# Interface mutations in a nanobody designed against LAMTOR5

The target is Ragulator complex protein LAMTOR5 from Otophysi.

Target sequence: DNRLHIVASASIMEGALEQHLDDTMKNPAIVGVLCTDAQGHNLGCRGSLSDEHGGVVSVLAKQAASLTKDPTDSPTVCLESDSGNILVRTHGTITLAVHKMAS

Starting nanobody, numbered sequentially along the chain: EVQLVESGGGLVQPGRSLTLSCAASGFTVSSYLMGWYRQAPGKQRELVAAILETKIYYADSVKGRFTISRDNAKNSIYLQMNSLRPEDTALYYCARLDLTSSGKFYNVWGQGTQVTVSS

Co-folded model of the target and the binder:
């Protein structure tokens, strides 16, 4: 039954995202993570990053990606500050932002 | 009004211990990323430790010697400093590390408390 298979596949994909966010947060220097779609809608987040950061993160990633011609090799944007670094990268149709404390 | 007040600094001999306190008012410390920074003369301010919920971060230079903690009932964070070395001498600041919805960092700083480690 294709409907049952599709539902099971969607649940597996959502669980994989949540596990990826949890795995990312295992790095002791990472205090926040946010995943958005191309429009900046929150697909999942942990810690210091939240729904309110989705818009700016997605716009930054989109603009940075326009600087390359290879759609499979998106640049990473690094915003450095006293409060740590925010690393943003588009990966296909999703954008990942990570708040990492600097040592 | 949001305020952070550090205390507990002083002059101590190498190898001894000291506890810094940071009392917060105007906000709830448990809801924010909080950190301890230090600045030695002529050097840039550096992050020493940070705490958010159960997540704790330490700089490599203090790992194993310093412990950050939070007391929600007293709305305070602490830095327990063991096995102090002369290179730990610095002005220590408590900070609330904010990130606005526009992606701009805005830190709230205390006035600092001096720690001097010397014979």
């Amino acid at each position: 039954d294709n409907r049952l298979h599709i539902v099971a596949s969607a649940s597996i994909m959502e669980g994989a995202l949540e596990q990826h966010l949890d795995d990312t947060m295992k790095n002791p220097a990472i205090v926040g993570v946010l995943c958005t779609d191309a429009q900046g809608h929150n697909l999942g987040c942990r810690g210091s990053l939240s729904d309110e950061h989705g818009g700016v993160v997605s716009v930054l990633a989109k603009q940075a990606a326009s600087l390359t011609k290879d759609p499979t090799d998106s640049p990473t944007v690094c915003l450095e500050s006293d409060s740590g670094n925010i690393l943003v990268r588009t990966h296909g149709t999703i954008t990942l932002a990570v708040h990492k404390m600097a040592s | 009004e949001v305020q952070l007040v550090e205390s507990g600094g002083g002059l101590v001999q190498p190898g001894r211990s000291l506890t810094l306190s940071c009392a917060a008012s105007g906000f709830t410390v448990s809801s924010y990323l909080m950190g301890w920074y230090r600045q030695a003369p002529g050097k840039q301010r550096e992050l020493v430790a940070a705490i958010l919920e159960t997540k704790i971060y330490y700089a490599d230079s203090v790992k194993g010697r310093f412990t950050i903690s939070r007391d929600n009932a007293k709305n305070s964070i602490y830095l327990q400093m063991n096995s102090l070395r002369p290179e730990d001498t610095a002005l220590y600041y408590c900070a609330r590390l904010d990130l606005t919805s526009s992606g701009k960092f805005y830190n709230v700083w205390g006035q600092g408390t001096q720690v001097t480690v010397s014979s």

All structures and effects on binding described here come from computational prediction, and none has been measured.

## Positions across the binding loops

The first candidate carries N107G in the nanobody's CDR3 and scores below the starting design. Glycine removes the amide side chain and loosens the backbone, but neither design is placed reliably on the target, so no contact explains the result. The start remains the template, the best design so far and the one on which the next mutation is made.

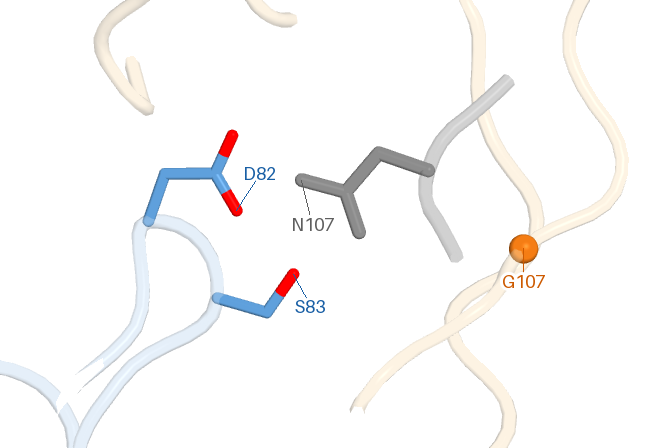
N107G near target D82 and S83, with the old side chain in gray, the new residue in orange and target residues in blue. The close-ups each come from a single predicted structure, whose polar contacts are dashed; some don't hold up in repeat predictions, and the text doesn't count them.

L99Y, also in CDR3, is predicted to weaken binding. Leucine gives way to a hydroxyl-bearing aromatic ring, whose partners cannot be assigned because the binding mode remains uncertain.

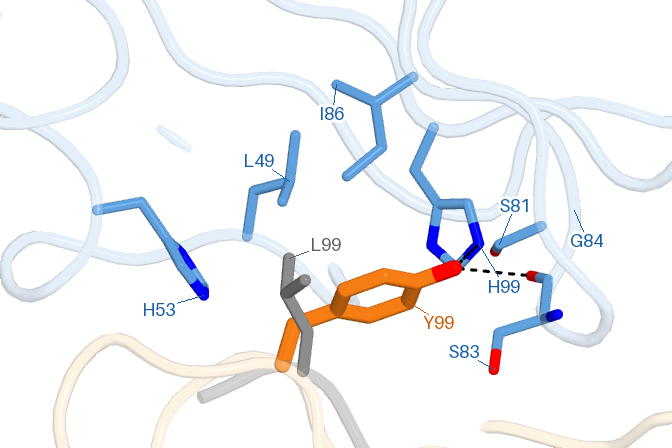
L99Y with target residues including L49, H53, I86 and H99.

With T100D, the modelled interaction gets weaker. The mutation adds a negative charge to CDR3, though there is no dependable structure in which to judge its surroundings.

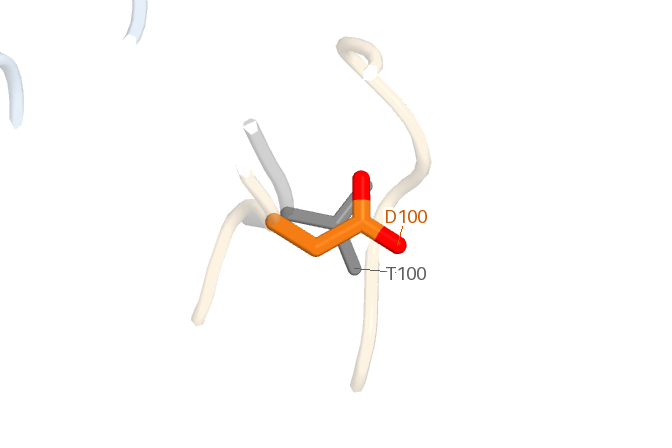
T100D, with no target residue near enough to be drawn.

In CDR2, K55M is predicted to be harmful. Methionine keeps much of lysine's length but lacks its charged amino group, and the complex is still poorly defined.

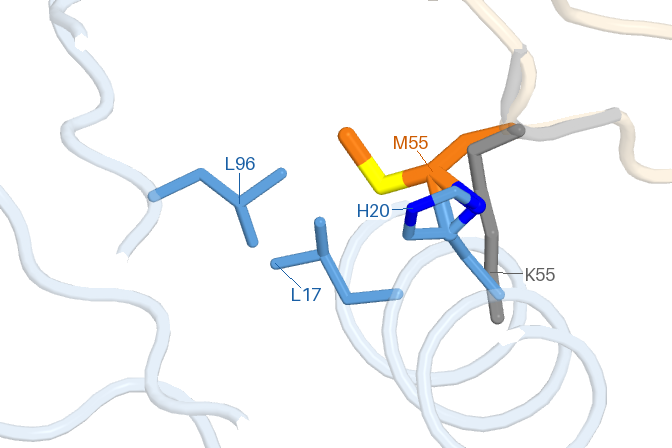
K55M with target L17, H20 and L96, the old binder superposed on the new pose.

The CDR1 mutation L33N scores below the template. It trades a hydrophobic side chain for a polar one of similar size, again without trustworthy contacts to compare.

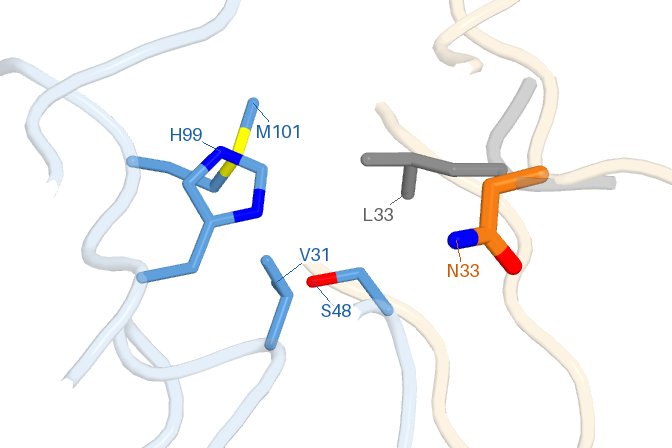
L33N with target V31, S48, H99 and M101.

S101D in CDR3 weakens the modelled interaction. A small hydroxyl side chain becomes a carboxylate, but the uncertain placement of the nanobody leaves the cause open.

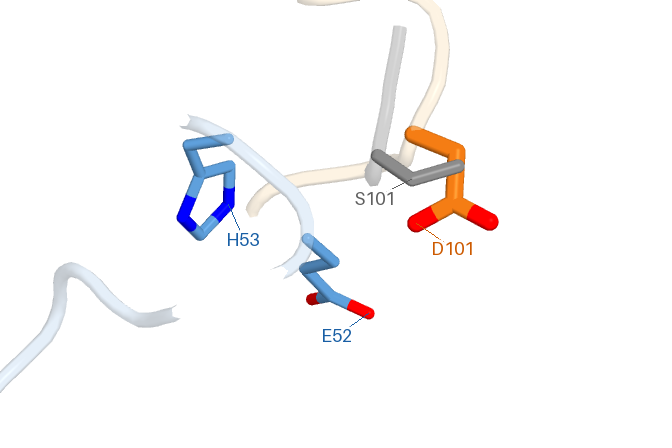
S101D beside target E52 and H53.

L97R is predicted to be harmful. It puts a long, positively charged side chain in place of a CDR3 leucine. Neither version settles convincingly on the target, and the starting design is still the template.

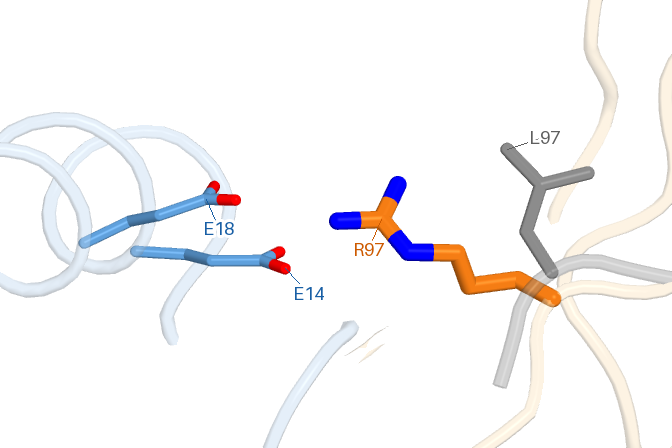
L97R with target E14 and E18, the old binder superposed on the new pose.

With L52V in CDR2, the modelled interaction gets far stronger. The nanobody now adopts a well-defined pose, in which V52 rests against target V31 and G47. Valine is one carbon shorter than leucine, and its compact shape plausibly lets the loop approach the backbone at G47 while keeping hydrophobic contact with V31. This candidate becomes the template.

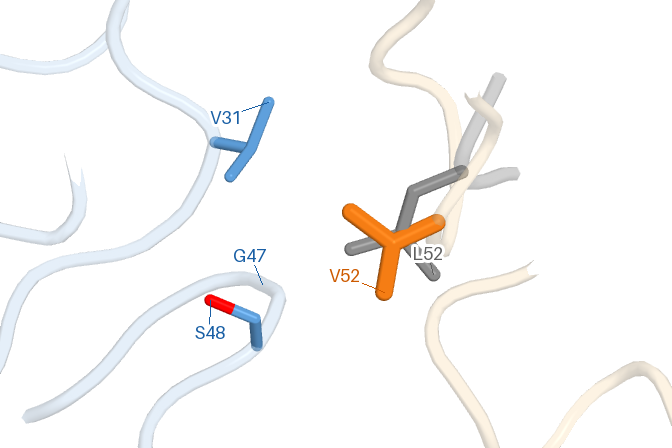
L52V with target V31, G47 and S48.

## Polar side chains in CDR3 and CDR2

N107Q scores below the new template. Asparagine and glutamine both form a hydrogen bond to target S83, but two contacts disappear elsewhere: binder L33 with target M101, and binder F105 with target H99. Keeping the same bond with a longer side chain may shift the nanobody enough to disturb this packing.

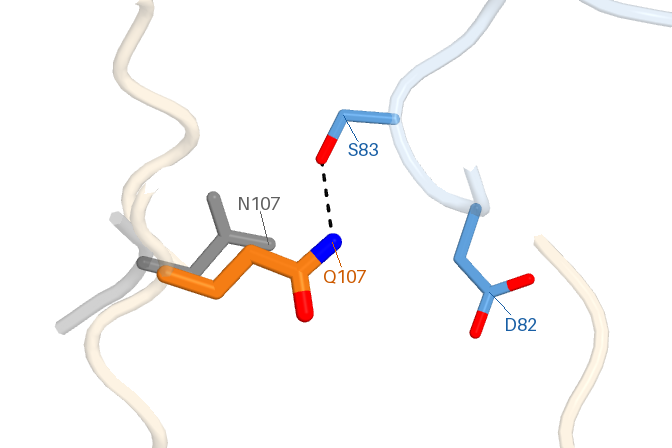
N107Q beside target D82 and S83.

K55V is predicted to weaken binding greatly. In the template, K55 donates hydrogen bonds to the backbone of target M25, N27 and I30, while lying against M25, P28 and V31. Lysine suits this spot, where a helix ends in a loop, because backbone carbonyls can gather around its amino group. Valine has neither the reach nor the donor group, and the candidate loses its defined pose.

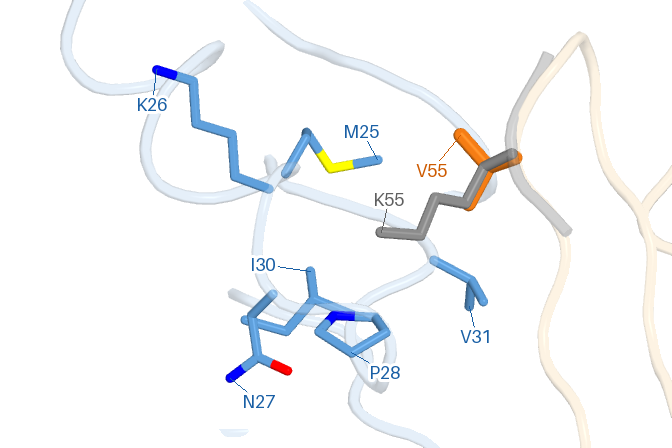
K55V with target M25, K26, N27, P28, I30 and V31.

## Packing by CDR1 and CDR3

The candidate carrying L33T scores far below the template. Binder L33 lies against target S48 and M101, whereas with threonine the complex can no longer be modelled reliably. The shorter, more polar side chain probably cannot span these residues or offer the methionine an equivalent hydrophobic surface.

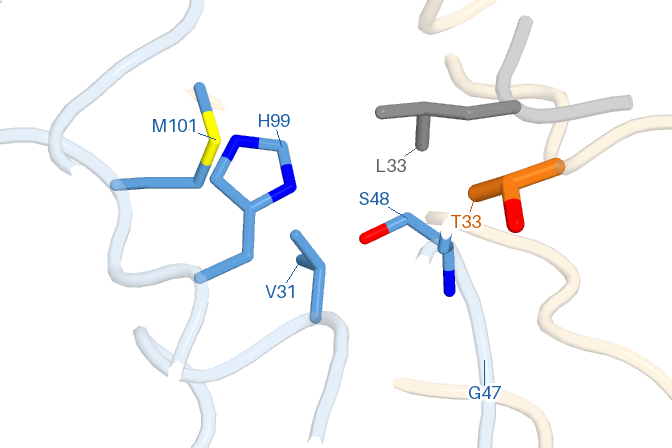
L33T with target V31, G47, S48, H99 and M101.

F105Y in CDR3 makes the modelled interaction much weaker. The phenylalanine sits among target S81, S83, I86 and H99, but tyrosine keeps no consistent contact with the target. Elsewhere, binder L33 exchanges target M101 for V31, and binder D98 comes close to target E52, another negative charge. The site seems unable to accommodate the added hydroxyl, which needs both room and a hydrogen-bonding partner.

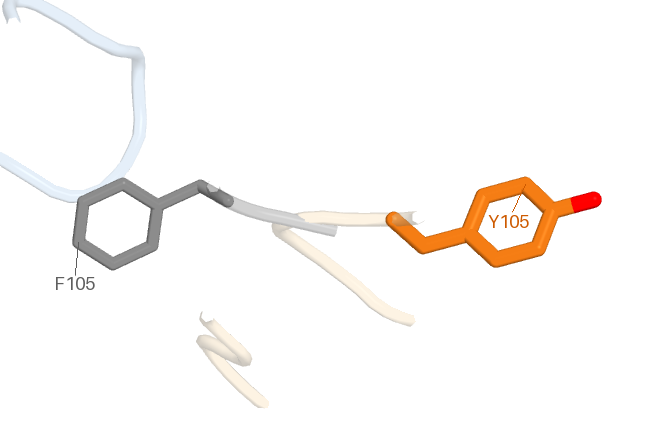
F105Y, with the old binder superposed on the new pose and no target residue near enough to be drawn.

L99F is predicted to strengthen binding. Leucine contacts target H53 and I86 and makes a backbone hydrogen bond to H53. Phenylalanine preserves these interactions and also reaches target L49 and L79, suggesting that it fills a hydrophobic patch more completely. Binder L33 gains target V31, while binder F105 gains target L79 and gives up S83 and H99. The earlier loss with tyrosine at position 99 may reflect its hydroxyl, although that candidate also lacked L52V. The template now carries L52V/L99F.

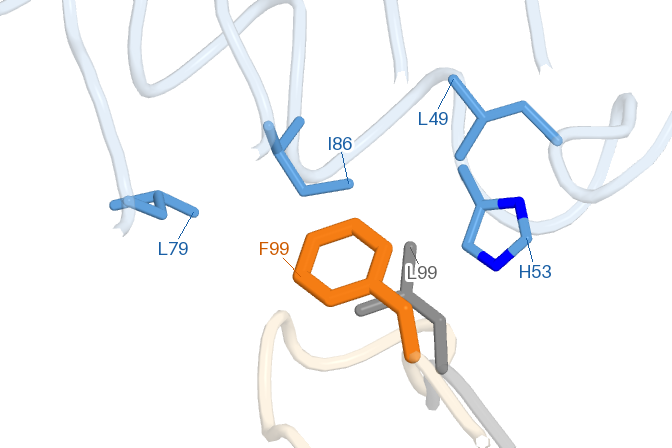
L99F with target L49, H53, L79 and I86.

Against this template, N107I is predicted to be harmful. N107 now only grazes target D82 and S83, and isoleucine does settle against S83, but binder L33 loses its contact with target M101. The same loss accompanies glutamine, so a bulkier residue here may cost more elsewhere than it gains locally.

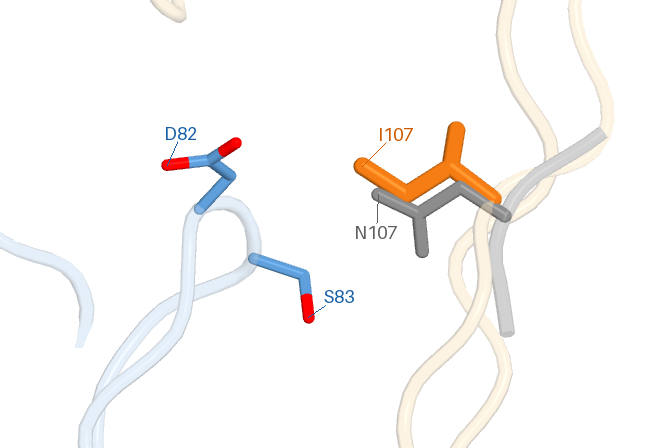
N107I beside target D82 and S83.

## CDR2 and the surface around target V31

With K55I, the modelled interaction gets far weaker. The template's lysine still bonds to the backbone of target M25, N27 and I30, whereas the isoleucine candidate has no reliable placement. Together with the methionine and valine results, this suggests that hydrophobic bulk cannot replace the amino group.

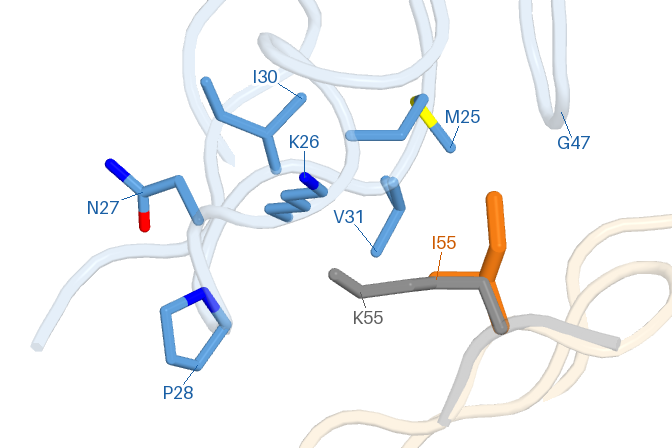
K55I superposed on the template's pose, with target residues including M25, N27, P28, I30 and V31.

V52Y scores far below the template. Valine fits against target V31 and G47, but with tyrosine no clear binding mode emerges. Since leucine also fares poorly here, the likeliest explanation is too little room for a larger side chain.

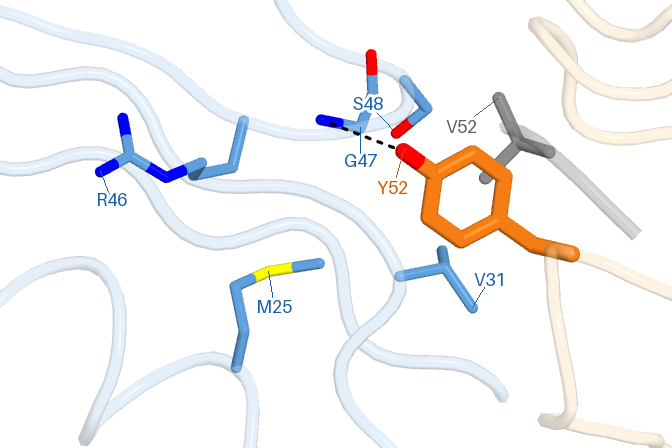
V52Y with target M25, V31, R46, G47 and S48.

## The interface as a whole

The best design of the series carries L52V/L99F. It scores far above the start, and its interface is predicted with confidence.

Final sequence: EVQLVESGGGLVQPGRSLTLSCAASGFTVSSYLMGWYRQAPGKQRELVAAIVETKIYYADSVKGRFTISRDNAKNSIYLQMNSLRPEDTALYYCARLDFTSSGKFYNVWGQGTQVTVSS

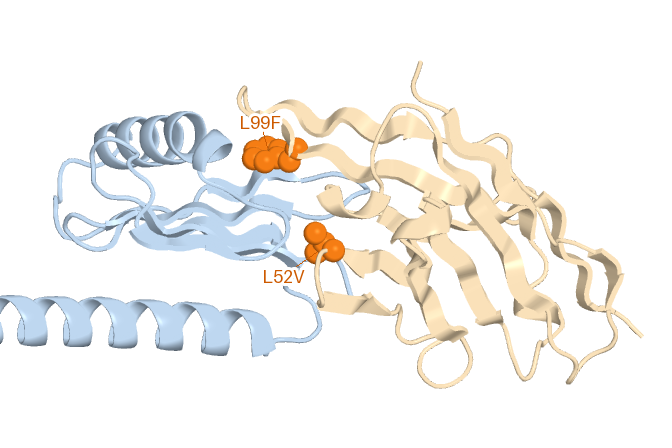
The final complex, with the target in pale blue, the binder in pale orange and the L52V/L99F side chains as orange spheres.

In CDR2, the predictions favor a compact hydrophobic residue, valine, at position 52 against target V31 and G47, and a lysine at 55 to bond with the backbone of target M25, N27 and I30. In CDR1, they favor leucine at 33, spanning target V31, S48 and M101. In CDR3, they favor phenylalanines at 99 and 105, both meeting the target's hydrophobic strand residues L79 and I86, with asparagine retained at 107.

Other binder residues support this core in the model. L97 and S101 touch target S83 and E52, respectively. Binder Y37, E53 and Y57 form hydrogen bonds to the backbone of target D82, G47 and A102, in that order, and binder L47 lies against target M101, although no candidate tests these four positions.

The changes the predictions most clearly disfavor are a large side chain at 52, loss of the amino group at 55, a shorter polar residue at 33 and a ring hydroxyl at 105. New charges at 97, 100 and 101 also appear unfavorable, but that evidence comes only from candidates whose placement on the target is uncertain.